Student: Which surface of the target does this nanobody cover?

Tutor: The target is an EthD family reductase from Alphaproteobacteria. The nanobody covers a helical stretch toward its C-terminus and the start of the following strand. All structures and effects here come from computation, not experimental measurement.

Student: Here is the target sequence: MLTLCAYYEGDVPEGDRQRFDDHVRNIHLPLVARYPGLHSLRYHRGTPWNGAGPDHYLAFELGFASRADFDRAMASDIRRQAREDVGNFLPLFRGTVRHVLHETDDIPVPG

And here is the starting binder: EVQLVESGGGVVQPGGSLRLSCVASRIILKDKIMAWYRQTPGNQRDWLATITMAGRTTYADSVKGRFTVSRDNAKNTVYLQMNSLRPEDTALYYCRDLFDDYWGQGTLVTVSS

How do they meet?

Tutor: Numbering runs sequentially along each chain, without an antibody scheme. The binder's CDR1 touches target Val86 and Gly87, while CDR2 meets Arg83, Glu84, Gly87 and Pro91. Framework residues Tyr37 and Trp47 also reach target Pro91, and CDR3 spans the target's Val86, Leu90, Pro91, Phe93, Thr96 and His99. Each round mutates the parent sequence, meaning the best binder so far.

Student: What does R96W do in CDR3?

Tutor: It is expected to hurt badly. Binder Arg96 hydrogen-bonds to the backbone of target Phe93, and with tryptophan there is no reliable prediction of the complex. A bulky, rigid ring probably cannot reach that backbone as arginine does.

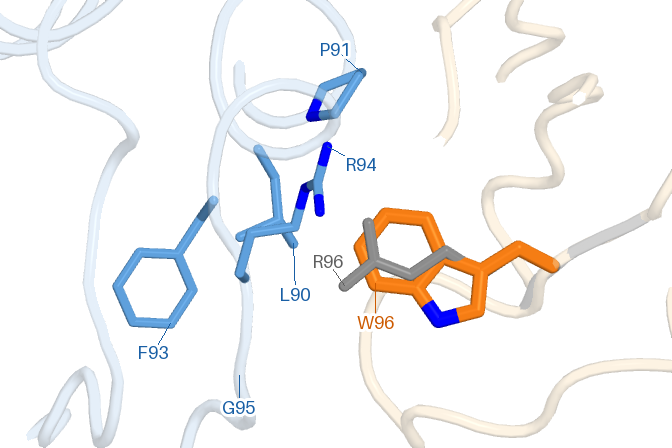
R96W is laid onto the earlier pose, with the old side chain gray, the new one orange and target residues, including Pro91 and Phe93, blue. In every panel, a dashed line is a polar contact in that particular model; the text counts only contacts that most of the models share.

Student: And R96K?

Tutor: This too is expected to hurt greatly. Lysine keeps the positive charge, yet the binder's placement becomes uncertain. That suggests the bond to target Phe93 depends on arginine's reach or its flat guanidinium group, which offers several hydrogen-bond donors.

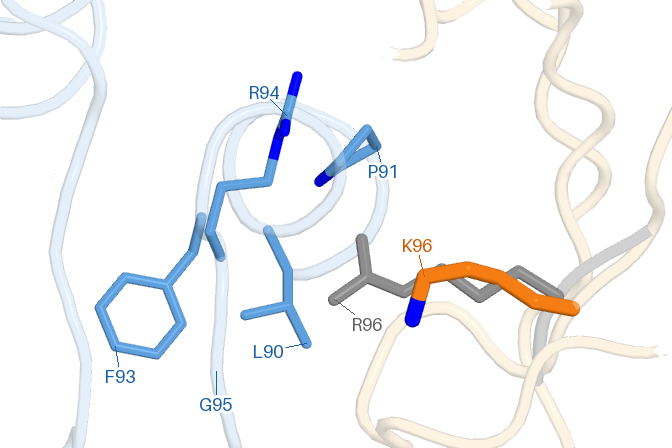
R96K is overlaid on the earlier pose near target Pro91, Phe93 and Gly95.

Student: What about T52S in CDR2?

Tutor: It is expected to hurt severely. Binder Thr52 both hydrogen-bonds to target Glu84 and rests against it. Serine retains the hydroxyl but yields no dependable complex, so threonine's methyl group may supply packing or hold the hydroxyl in position.

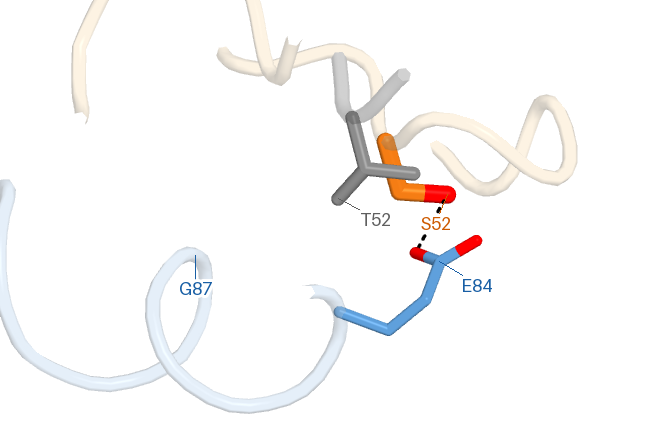
T52S is shown with target Glu84 and Gly87.

Student: How does L98G fare in CDR3?

Tutor: The mutation is expected to hurt a great deal. Binder Leu98 lies against target Leu90 and Pro91, and the glycine variant cannot be placed with confidence. Removing the side chain probably uncovers this nonpolar patch and may loosen the loop.

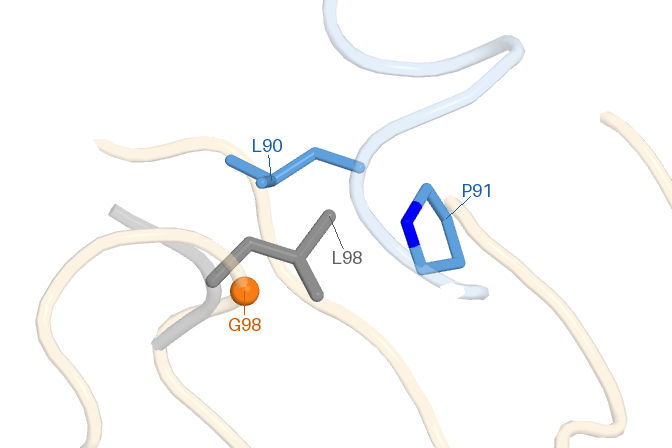
L98G is superimposed on the earlier pose beside target Leu90 and Pro91.

Student: What happens with R96E?

Tutor: It is expected to hurt sharply, and no trustworthy arrangement emerges. Glutamate reverses the charge and cannot normally donate a hydrogen bond, so it likely makes a poor partner for the backbone carbonyl of target Phe93.

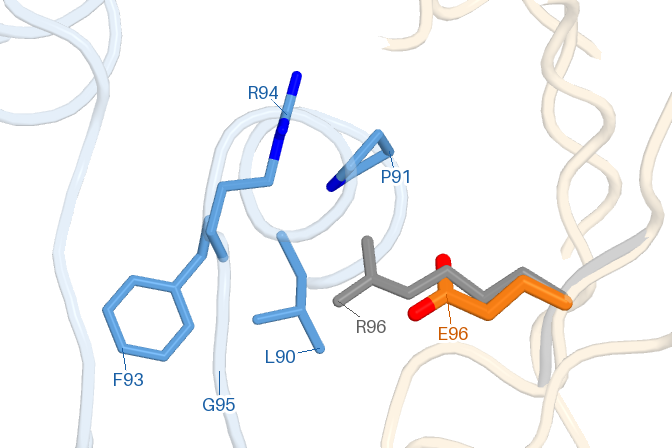
R96E is laid onto the earlier pose near target Phe93, Arg94 and Gly95.

Student: And R56T in CDR2?

Tutor: That is expected to make little difference, so the starting design remains the parent sequence. Binder Arg56 only grazes target Glu84 and Asp85, and threonine still brushes Glu84. Despite the opposite charges nearby, this arginine seems to contribute little here.

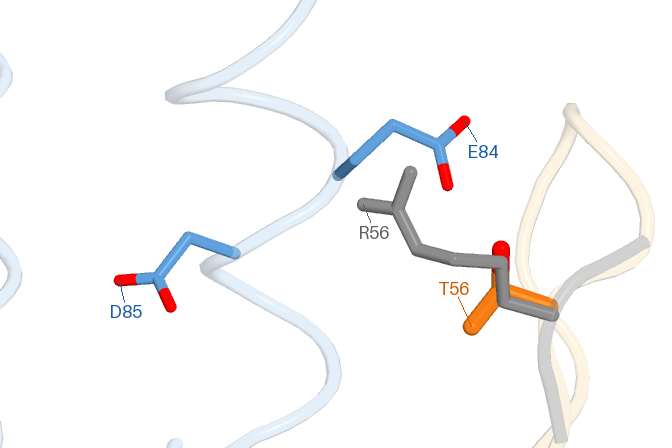
R56T appears beside target Glu84 and Asp85.

Student: What does L98I do?

Tutor: It is expected to help, and Ile98 enters the parent sequence. Both side chains sit against target Leu90 and Pro91, so the contacts alone don't explain the gain. Isoleucine branches closer to the backbone, which might fit the patch better or steady CDR3.

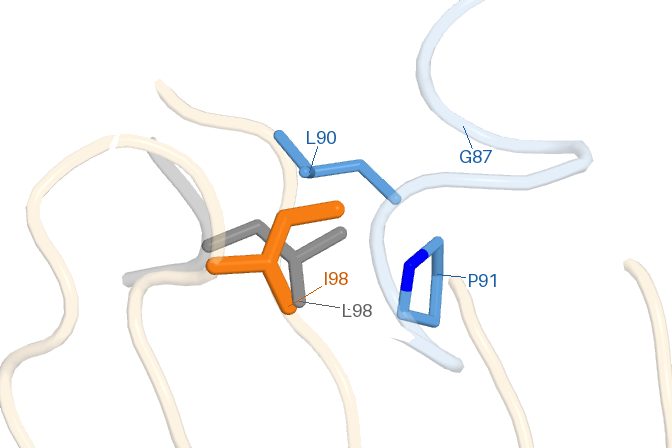
L98I is shown with target Gly87, Leu90 and Pro91.

Student: How about K32E in CDR1?

Tutor: This mutation is also expected to help, and it is carried forward with Ile98. Neither lysine nor glutamate makes a lasting target contact here, although binder Thr52 regains packing against target Glu84. The benefit may be indirect, through loop shape or overall charge, but the cause is unclear.

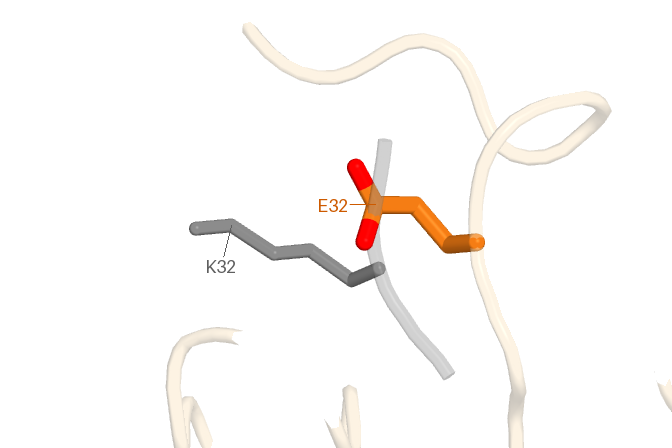
K32E is shown with no target residue close enough to draw.

Student: What comes of T50G in CDR2?

Tutor: It is expected to hurt, so threonine stays. In the parent sequence, binder Thr50 leans on target Pro91, whereas glycine has no consistent contact. The loss probably leaves a gap beside the proline ring.

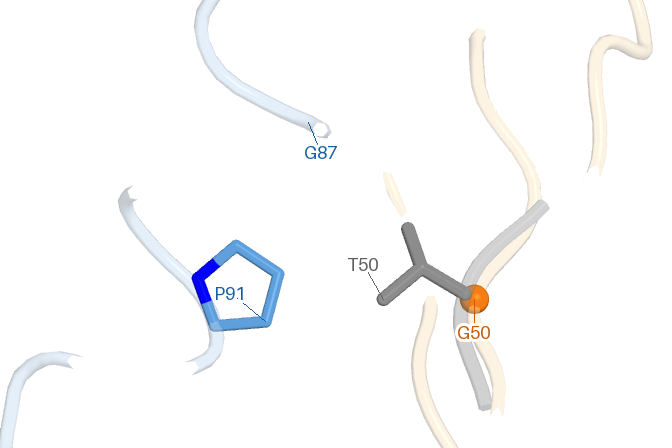
T50G appears with target Gly87 and Pro91.

Student: And F99G in CDR3?

Tutor: Glycine there is expected to hurt heavily. Binder Phe99 now lies against target Arg83 and Val86, and glycine keeps neither contact. An aromatic ring can cover both valine and the hydrocarbon stem of arginine, and that burial is likely what goes missing.

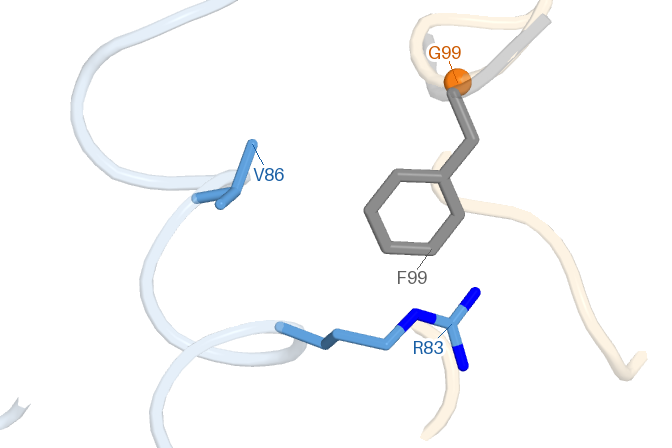
F99G is shown beside target Arg83 and Val86.

Student: What does the round with I98L show?

Tutor: Returning to leucine is expected to hurt, so Ile98 stays. Leucine keeps target Leu90 but loses Pro91, as do binder Tyr37 and Thr50. Meanwhile, target Arg83 gains a hydrogen bond to the backbone of binder Asp31 and a salt bridge with Glu32, and binder Ile33 meets target Glu84. These additions apparently fail to make up for the losses around Pro91.

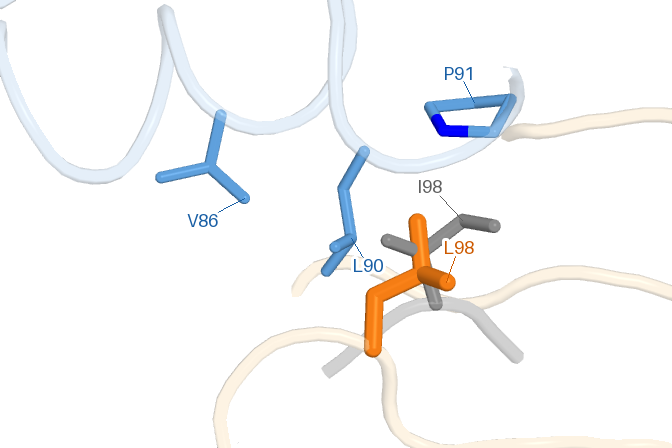
I98L is drawn with target Val86, Leu90 and Pro91.

Student: What about D101N in CDR3?

Tutor: It is expected to help, and Asn101 joins Glu32 and Ile98 in the parent sequence. The aspartate only skims target Gly95, while asparagine hydrogen-bonds to that residue's backbone and rests against target Thr96. Swapping a carboxylate for a similarly sized amide adds a donor and removes a charge, which plausibly suits exposed strand backbone.

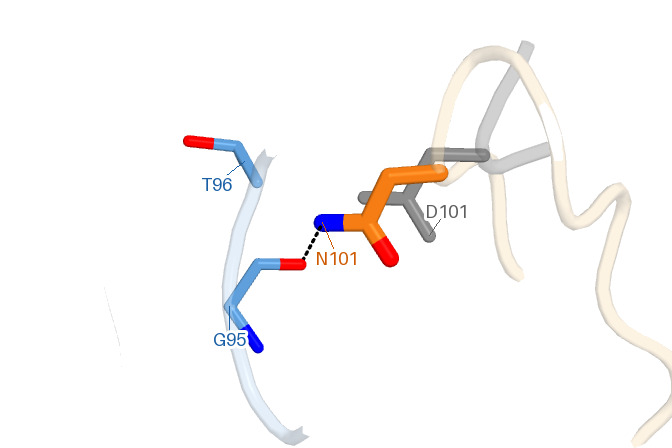
D101N is shown with target Gly95 and Thr96.

Student: How does L29V fare in CDR1?

Tutor: It is expected neither to help nor to hurt, and is not kept. Neither residue steadily touches the target. Binder Arg56 gains a salt bridge with target Glu84, while binder Thr50 loses target Gly87 and binder Arg96 loses its bond to target Gly95. These shifts may offset one another.

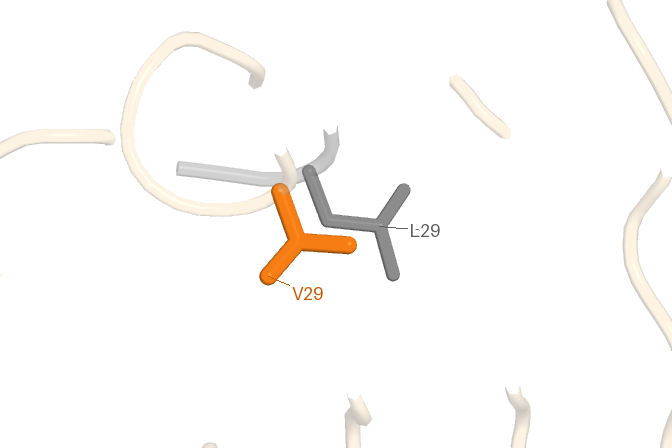
L29V appears without any target residue in drawing range.

Student: And R96G?

Tutor: This is expected to hurt greatly. By now binder Arg96 hydrogen-bonds to the backbones of target Pro91, Phe93 and Gly95, despite the like charge of target Arg94 nearby. Glycine makes none of those bonds, and binder Tyr37, Trp47 and Thr50 lose contacts with target Pro91, Leu92 and Gly87, respectively. Binder Met53 and Phe99 gain contacts, but apparently cannot compensate.

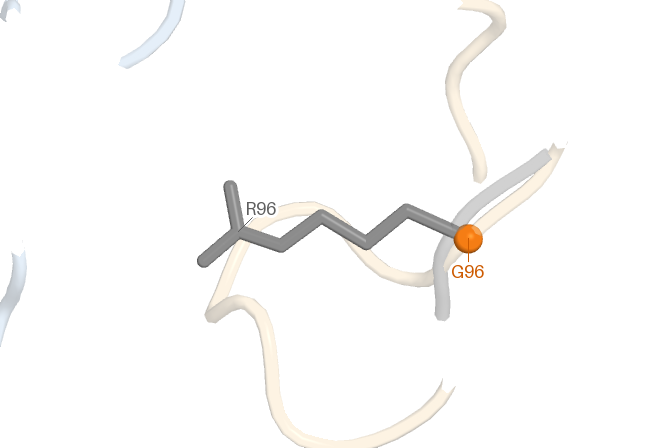
R96G is shown with the old binder laid onto the new pose and no target residue near enough to draw.

Student: What does G55L do in CDR2?

Tutor: No real change is expected, so glycine remains. Neither residue holds a target contact. Around target Glu84, binder Met53 adds a backbone hydrogen bond and Ala54 adds packing, while Thr52 loses its packing, which looks like an even exchange.

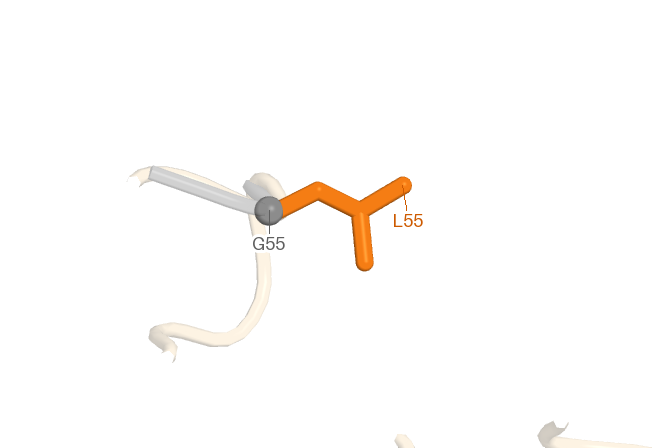
G55L is shown with no target residue close enough to include.

Student: What about R96L?

Tutor: Leucine is expected to hurt severely, leaving the binder without a credible position. Its nonpolar side chain cannot reproduce arginine's bonds to the backbone of target Pro91, Phe93 and Gly95. Any relief from repulsion by target Arg94 seems minor beside that loss.

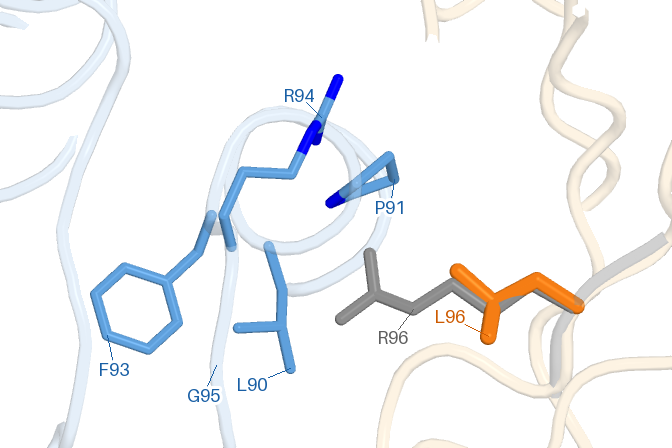
R96L is overlaid on the earlier pose near target Pro91, Phe93, Arg94 and Gly95.

Student: And K30E in CDR1?

Tutor: Its effect is expected to be about neutral, and the parent sequence stands. Neither side chain engages the target consistently. Binder Met53 gains a backbone hydrogen bond to target Glu84 as Thr52 loses packing there. Since K32E makes the same charge swap, overall charge alone seems unlikely to explain that earlier gain.

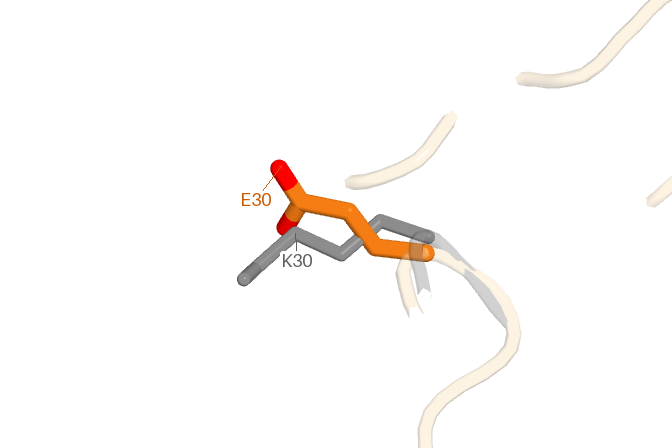
K30E appears with no target residue near enough to show.

Student: Which design is best overall?

Tutor: The one carrying K32E+L98I+D101N. Together these mutations are expected to help greatly relative to the start, and the interface is predicted with confidence. Its sequence is: EVQLVESGGGVVQPGGSLRLSCVASRIILKDEIMAWYRQTPGNQRDWLATITMAGRTTYADSVKGRFTVSRDNAKNTVYLQMNSLRPEDTALYYCRDIFDNYWGQGTLVTVSS

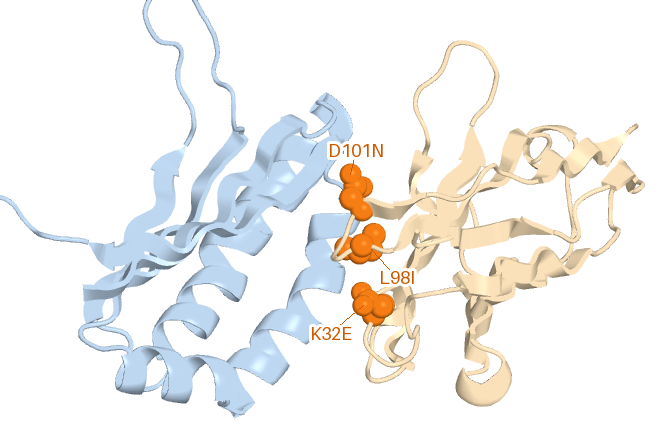
The whole final complex shows the target in pale blue, the binder in pale orange and the side chains changed by K32E+L98I+D101N as orange spheres.

Student: So what does this target want from a binder?

Tutor: The predictions favor hydrogen-bond donors facing the target backbone from Pro91 to Gly95. Binder Arg96 is central, with tryptophan, lysine, glutamate, glycine and leucine all faring far worse. Asparagine is preferred over aspartate at binder position 101, and Tyr37 adds another bond to that backbone.

They also favor close nonpolar packing along the helical stretch: binder Ile98 against target Leu90 and Pro91, binder Phe99 over target Arg83 and Val86, and binder Thr50 beside the proline. Facing target Glu84, they prefer threonine at binder position 52, apparently for both its hydroxyl and its methyl group. Binder Glu32 is favored for unclear reasons, while the mutations tried at 29, 30, 55 and 56 change little.

They argue against replacing Arg96, cutting the packing residues down to glycine, or assuming that a conservative swap such as T52S is harmless.